# A nanobody against a Maritimibacter DUF1330 protein

The surface our nanobody covers is the face of a helix and the β-strand beside it, on a DUF1330 domain-containing protein from Maritimibacter. None of these binders has been made or tested; structures and outcomes alike are computed.

Target sequence: MGYEIEMRLWVRPGEDAGFQDYGSRTVAIMARHGARLLDVARPDAVNGPQEILRLRFPSQEAFGAYREDPALAALSDLRARVVKKTEVTA

Starting nanobody: QVQLQESGGGLVQAGGSLRLSCAASGGTSDIYILAWFRQAPGKAREFAAGIRVSDGSTDYEDSVKGRFTISRDNAKNTMYLQMNSLKPEDTAVYYCAASVIPVEGGTIKEIVYQYWGKGTQVTVSS

Predicted complex (target, then binder):
Amino acid sequence: MGYEIEMRLWVRPGEDAGFQDYGSRTVAIMARHGARLLDVARPDAVNGPQEILRLRFPSQEAFGAYREDPALAALSDLRARVVKKTEVTA
Amino acid sequence: QVQLQESGGGLVQAGGSLRLSCAASGGTSDIYILAWFRQAPGKAREFAAGIRVSDGSTDYEDSVKGRFTISRDNAKNTMYLQMNSLKPEDTAVYYCAASVIPVEGGTIKEIVYQYWGKGTQVTVSS
Repeated sequence: MGYEIEMRLWVRPGEDAGFQDYGSRTVAIMARHGARLLDVARPDAVNGPQEILRLRFPSQEAFGAYREDPALAALSDLRARVVKKTEVTA
Repeated sequence: QVQLQESGGGLVQAGGSLRLSCAASGGTSDIYILAWFRQAPGKAREFAAGIRVSDGSTDYEDSVKGRFTISRDNAKNTMYLQMNSLKPEDTAVYYCAASVIPVEGGTIKEIVYQYWGKGTQVTVSS
């Protein structure tokens, strides 16, 4: 039921505060597209992701609409400053 | 647009009590979780207490458990933090926070909060 994804995020050194701001903004955008938060993990690993989100969107199309939302595109400079890498699995 | 405004902060002697209020307005039907965070000088902001709107279930940081009580007045869109047996280490700016994404299962201590108030100062003297 729904479209479940896992997002793994690596944060650039020294950018924890900016990353929290980025995360708050993107989660609000996901919510507008019907996402529900299933789990959050913040592993304490040197080479692993600093945050793992598990989410469910109502459909693959809703996730696609989130990805194309102009509000998300408006965060591209902030994302580039604070996010080192993102991995998304379905 | 959710807006949050804290009140009720002030100066109190150790062992005393304070009650904080957080009034929510704008888009309040989108709020799923309300929480209090606090930040002592030179320290990171930390979760203190939270409440789920759907069922009133609560969660507390260990250092305040048994002394702080979070509650919500459904009719007024207002959350409260009753703080009893206050200690000097409770001195901090207290922030109201709201999450606008539904959360299934798990703890609300570690989730992402999207809207924040400006904070209210609580100072506990010895």

Numbering runs sequentially along each chain, not by an antibody scheme. The target's helix presents Ser24, Val27, Ala28 and Ala31, and its strand runs through Arg36, Leu37, Leu38, Asp39 and Val40. The binder approaches with its CDR3 loop. Each step edits the current lead, initially the starting nanobody.

## CDR3 along the strand

Problem: Would proline 102 to threonine, with glutamate 104 to tyrosine, be a predicted gain or loss for binding?

Solution: A large predicted loss. In the lead, both CDR3 residues make backbone hydrogen bonds with target Leu37, and Glu104 forms salt bridges with target Arg36 and Arg56. The variant has no reliable placement. Tyrosine cannot supply that negative charge, but either edit could be responsible.

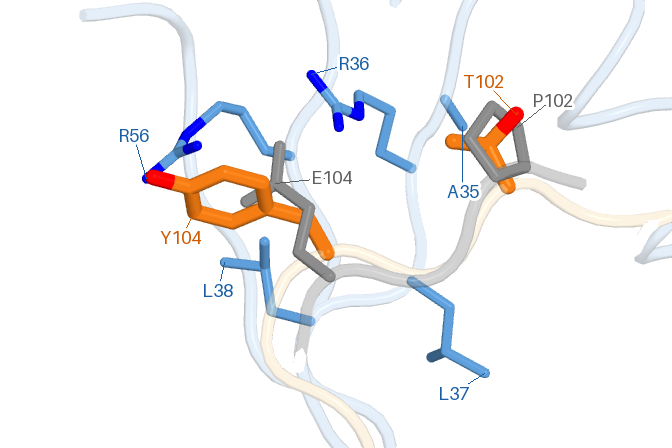
Proline 102 to threonine and glutamate 104 to tyrosine near target Arg36, Leu37 and Arg56, with old side chains gray, new ones orange and target residues blue. Dashes in these pictures mark polar contacts in a single prediction; the text counts only contacts that most of the models share.

Problem: Is a version with proline 102 to leucine and valine 103 to isoleucine predicted to bind better than the current lead?

Solution: No, it is predicted to be far poorer. Pro102 lies against target Arg36 and Val103 against target Leu37, whereas the variant cannot be placed with confidence. Staying hydrophobic is evidently not enough here.

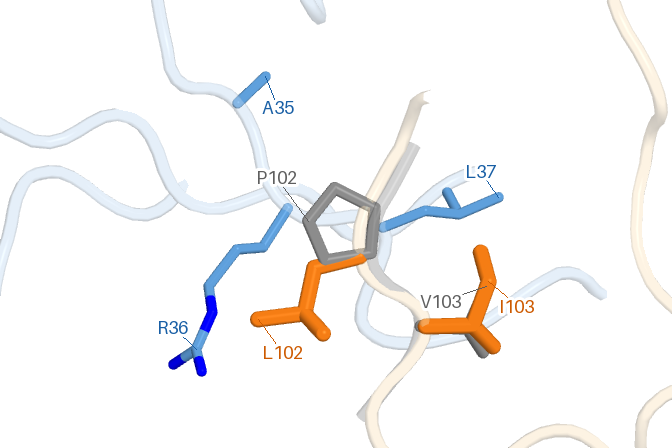
Proline 102 to leucine and valine 103 to isoleucine beside target Ala35, Arg36 and Leu37.

Problem: Should we prioritize isoleucine 101 to methionine, with isoleucine 111 to serine?

Solution: Yes, predicted binding rises, and this becomes the current lead. Met101 keeps isoleucine's contacts with target Val27, Ala31, Ala35, Arg36 and Leu37 and adds Met30 and Leu55, suggesting that its flexible chain reaches deeper between helix and strand. Ser111 trades target Leu37 for Val40 and a backbone hydrogen bond to Arg42.

The binder also shifts. Its Glu110 and Tyr113 lose hydrogen bonds, but Lys109 pairs with target Asp39, Gln1 meets target Arg25, and Tyr32 meets target Ala31. The edits share the credit.

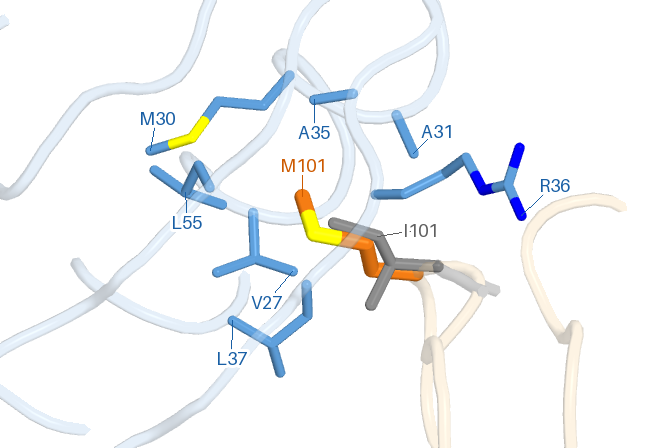
Isoleucine 101 to methionine among target Val27, Met30, Ala31, Leu37 and Leu55.

Problem: Do we expect a gain or a loss from lysine 109 to arginine, with glutamate 110 to threonine?

Solution: A predicted loss. Lys109 has a salt bridge to target Asp39 and a hydrogen bond to the Val40 backbone; arginine holds neither. Thr110 gains a backbone hydrogen bond to target Arg42, but the binder moves and Met101 loses target Leu55.

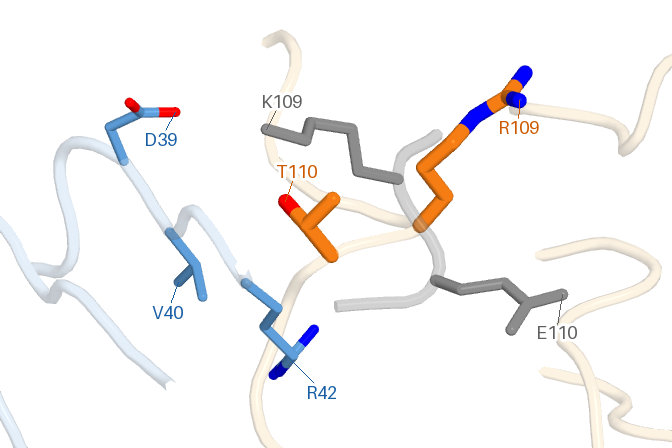
Lysine 109 to arginine and glutamate 110 to threonine near target Asp39, Val40 and Arg42.

Problem: Does lysine 109 to arginine alone make a better predicted binder?

Solution: No, a much poorer one in the model. Arginine only grazes target Asp39, and the binder's Gln1, Glu104 and Gln114 each lose a packing contact. The charge is unchanged, so the difficulty is probably geometry in this version of the loop.

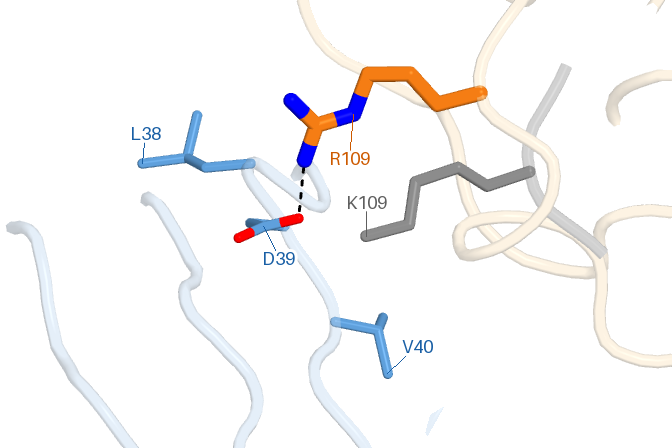
Lysine 109 to arginine beside target Leu38, Asp39 and Val40.

## CDR1 and the helix side

Problem: Does isoleucine 33 to valine deserve priority?

Solution: Yes, binding is predicted to rise, and the edit joins the current lead. Neither side chain at this CDR1 position holds on to the target. The binder's Gln1 gains a hydrogen bond to target Asp21, so the effect may be indirect; the contacts do not show how.

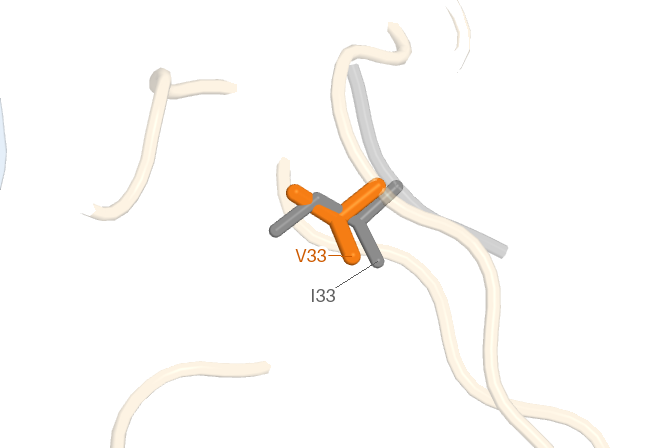
Isoleucine 33 to valine, with no target residue near enough to draw.

Problem: Would methionine 101 to tyrosine be a predicted gain or loss?

Solution: A large predicted loss. Met101 nestles among target Val27, Met30, Leu37 and Leu55, while the tyrosine variant finds no convincing position. A rigid ring with a polar tip probably suits this hydrophobic pocket poorly.

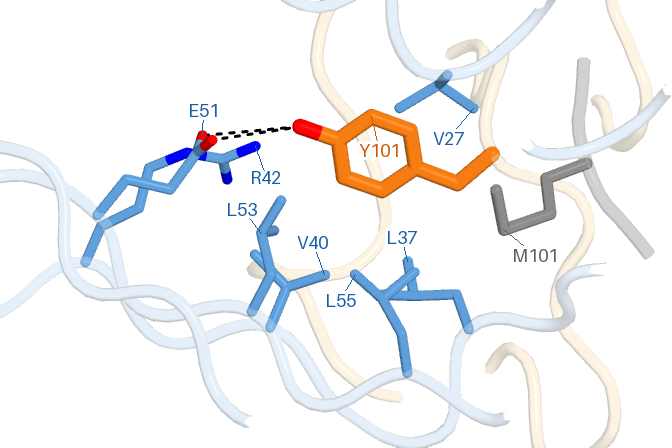
Methionine 101 to tyrosine near target Val27, Leu37, Leu53 and Leu55.

Problem: Is the aspartate 30 to tryptophan version expected to outdo the current lead?

Solution: No, it is predicted to bind less well. The binder's Asp30, in CDR1, has no lasting contact. Tryptophan leans on target Arg32, but binder Gln1 loses its bond to target Asp21. An added contact at the rim need not pay off.

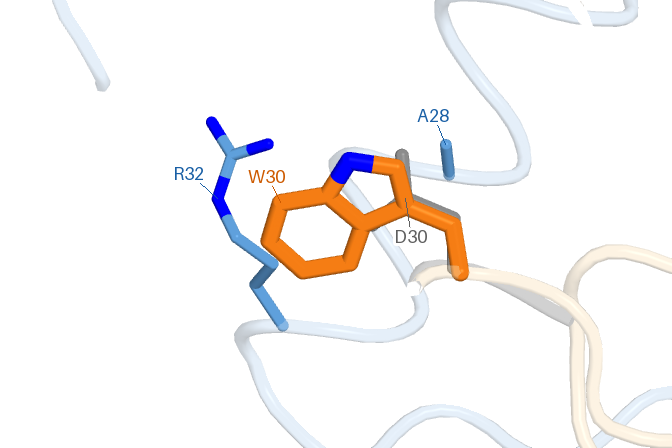
Aspartate 30 to tryptophan near target Ala28 and Arg32.

Problem: Should tyrosine 32 to leucine be high on our list to make?

Solution: No, predicted binding falls sharply. The binder's Tyr32 only brushes target Ala31, yet with leucine no dependable complex emerges. So light a contact hardly explains this; the ring may help support the binder's own loops.

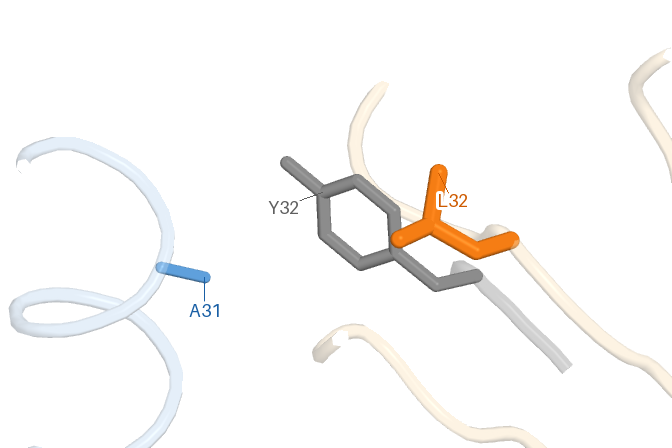
Tyrosine 32 to leucine beside target Ala31.

Problem: Is tyrosine 115 to alanine a gain or a loss in predicted binding?

Solution: A predicted loss. Tyr115, at the end of CDR3, rests on target Ser24. Alanine loses that contact, presumably because it is too short to reach the helix.

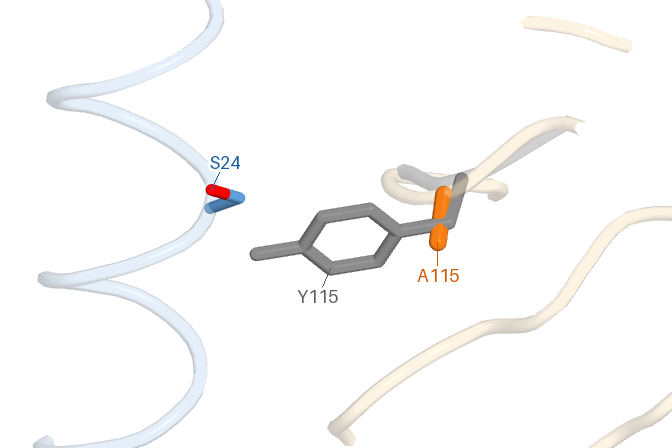
Tyrosine 115 to alanine beside target Ser24.

## CDR3 across strand and helix

Problem: Would glycine 105 to isoleucine give a better predicted binder?

Solution: No, the prediction is far poorer. Gly105 skims target Leu37 and Leu38, and the isoleucine variant has no trustworthy placement. A branched side chain may crowd the strand or forbid a bend that glycine allows.

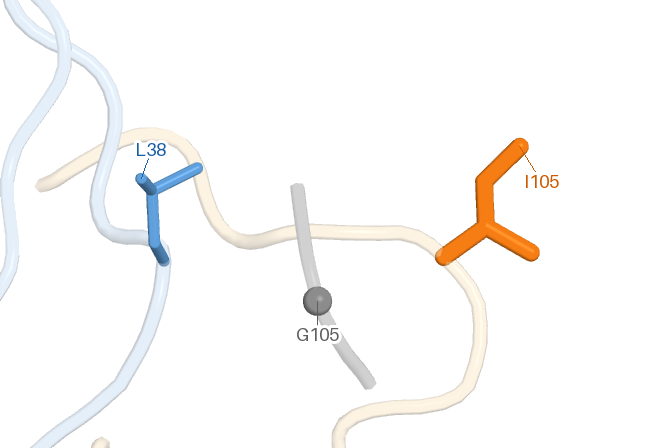
Glycine 105 to isoleucine near target Leu38, with the variant laid onto the earlier design's pose.

Problem: Should we prioritize tyrosine 32 to valine, with valine 100 to threonine?

Solution: No, predicted binding drops steeply. In the lead, Val100 sits on target Val27 and Ala28, with Tyr32 close to target Ala31; the variant's position is uncertain. Threonine brings a hydroxyl to a nonpolar patch, but losing Tyr32 is already costly, so we cannot apportion blame.

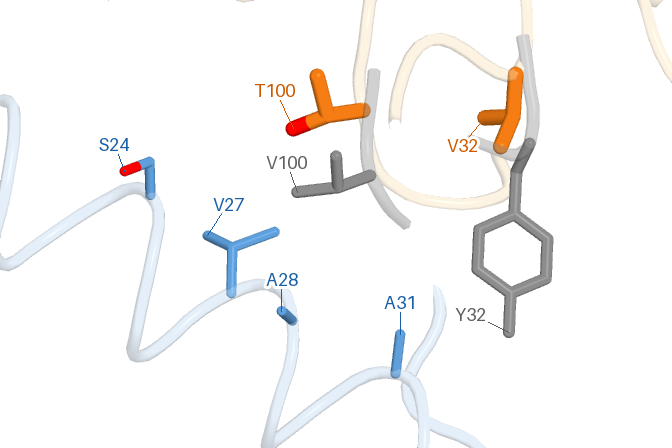
Tyrosine 32 to valine and valine 100 to threonine near target Val27, Ala28 and Ala31.

Problem: Would proline 102 to leucine, by itself, be a predicted gain or loss?

Solution: A large predicted loss. Leucine keeps proline's contacts with target Arg36 and Leu37, but the binder shifts. Gly105 and Ser111 find new backbone bonds, while Lys109 lets go of target Asp39 and Val40, and Gln1 of target Asp21. Proline's ring probably holds the loop in shape.

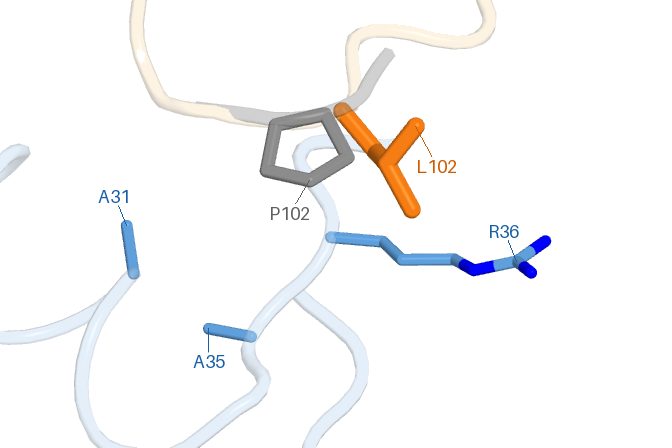
Proline 102 to leucine near target Ala31, Ala35 and Arg36.

Problem: Is a version with isoleucine 108 to serine and lysine 109 to arginine predicted to beat the current lead?

Solution: Yes, it is the better predicted binder, and both edits are carried forward. Position 108 has no stable target contact before or after. Arg109 keeps the salt bridge to target Asp39 and bonds to the backbone of Leu38 instead of Val40. Why does arginine work now? Its smaller neighbor may let it settle, although Val33 has also arrived since the earlier attempts, and serine is never tried alone.

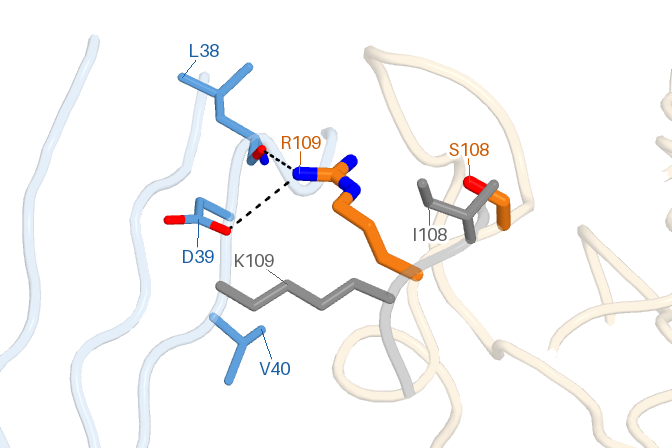
Isoleucine 108 to serine and lysine 109 to arginine near target Leu38, Asp39 and Val40.

Problem: Does proline 102 to asparagine, with serine 111 to lysine, merit priority?

Solution: No, predicted binding falls a long way. Asn102 keeps proline's contacts but lacks its rigidity. Lys111 still touches target Val40, yet loses the hydrogen bonds that Ser111 makes with Val40 and Arg42, and brings a positive charge toward that arginine. Either edit could be costly.

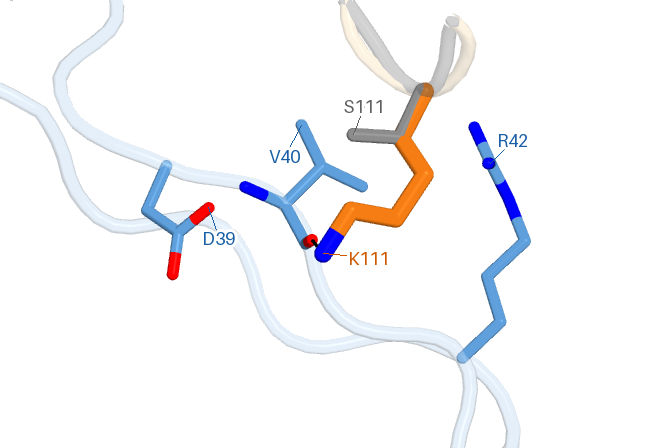
Serine 111 to lysine near target Asp39, Val40 and Arg42.

Problem: Do we expect a gain or a loss from arginine 109 to leucine, with glutamine 114 to arginine?

Solution: A large predicted loss. Leucine gives up the salt bridge to target Asp39 and the bond to Leu38. Where Gln114 touches only target Ser24, arginine adds Gly23, Val27 and a salt bridge to Glu51, but comes close to the like-charged Arg42. Binder Val100 also loses target Val27. The new contacts apparently cannot compensate.

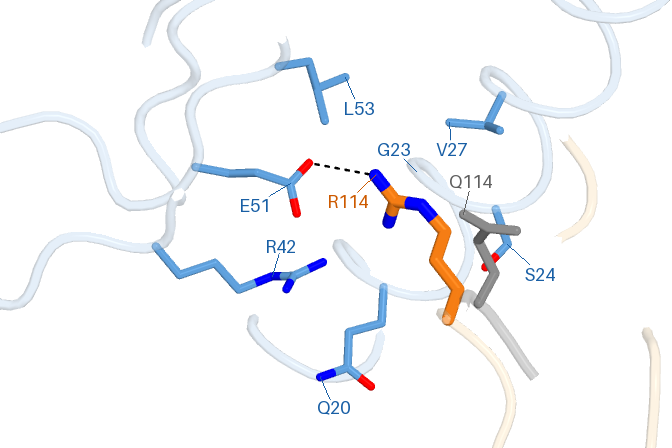
Glutamine 114 to arginine near target Ser24, Val27, Arg42 and Glu51.

Problem: Would valine 100 to methionine, with methionine 101 to tryptophan, make a better predicted binder?

Solution: No, a far poorer one in the model. Met100 leaves target Val27 and Ala28 for Ser24. Trp101 reaches target Leu53 but loses Ala31, Ala35 and Arg36, and the binder's Gln1, Ser111 and Gln114 each shed a contact. The added bulk seems to unseat the loop.

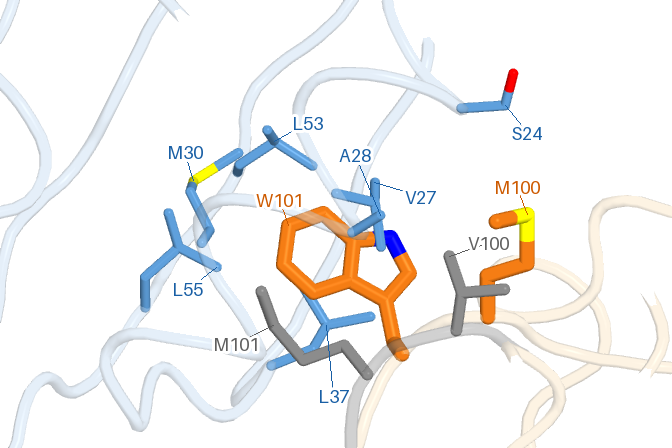
Valine 100 to methionine and methionine 101 to tryptophan among target Ser24, Val27, Leu37, Leu53 and Leu55.

Problem: Should we prioritize valine 100 to tryptophan, with methionine 101 to serine?

Solution: No, predicted binding falls heavily. In the lead, these two residues cover target Val27 and Ala28 and fill the adjoining pocket; the variant cannot be placed reliably. Tryptophan may be too large against the helix and serine too small for the pocket, though neither is tested alone.

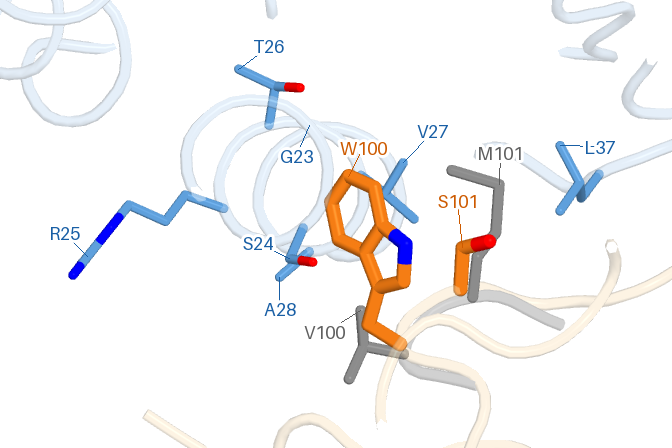
Valine 100 to tryptophan and methionine 101 to serine near target Val27, Ala28 and Leu37, with the variant laid onto the earlier design's pose.

## The whole interface

The best design carries Val33, Met101, Ser108, Arg109 and Ser111. It is predicted to bind far better than the starting nanobody, with a confidently modelled interface.

Final nanobody: QVQLQESGGGLVQAGGSLRLSCAASGGTSDIYVLAWFRQAPGKAREFAAGIRVSDGSTDYEDSVKGRFTISRDNAKNTMYLQMNSLKPEDTAVYYCAASVMPVEGGTSRESVYQYWGKGTQVTVSS

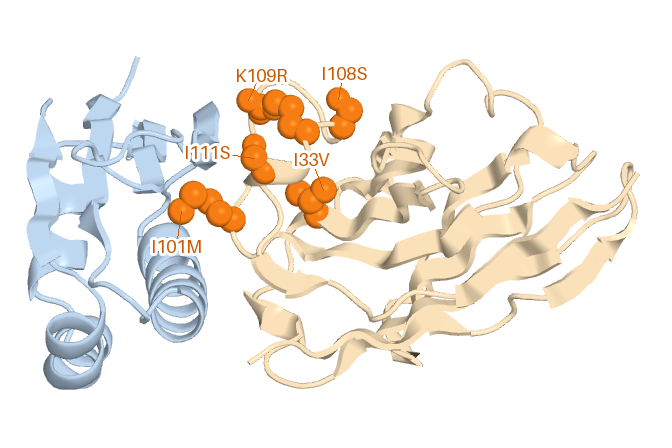
The final complex, with the target pale blue, the binder pale orange and side chains that differ from the start as orange spheres.

What does this target want? Between its helix and strand, the predictions favor a flexible hydrophobic side chain, binder Met101, reaching target Met30 and Leu55. Beside it, they favor compact Val100 on target Val27 and Ala28, with Tyr32, Gln114 and Tyr115 also lining the helix.

Along the strand, they favor backbone pairing with target Leu37 from Pro102 and Glu104, glycine at 105, and complementary charges: Glu104 for target Arg36 and Arg56, and a basic residue at 109 for target Asp39. Arginine succeeds there only in the design carrying Ser108 and Val33. Small, polar Ser111 suits target Val40 and Arg42.

The predictions argue against aromatic rings at 101, bulk at 105, and replacing Pro102 or Tyr32. Less certainly, since those edits come in pairs, they discourage large residues at 100 and positive charge near target Arg42.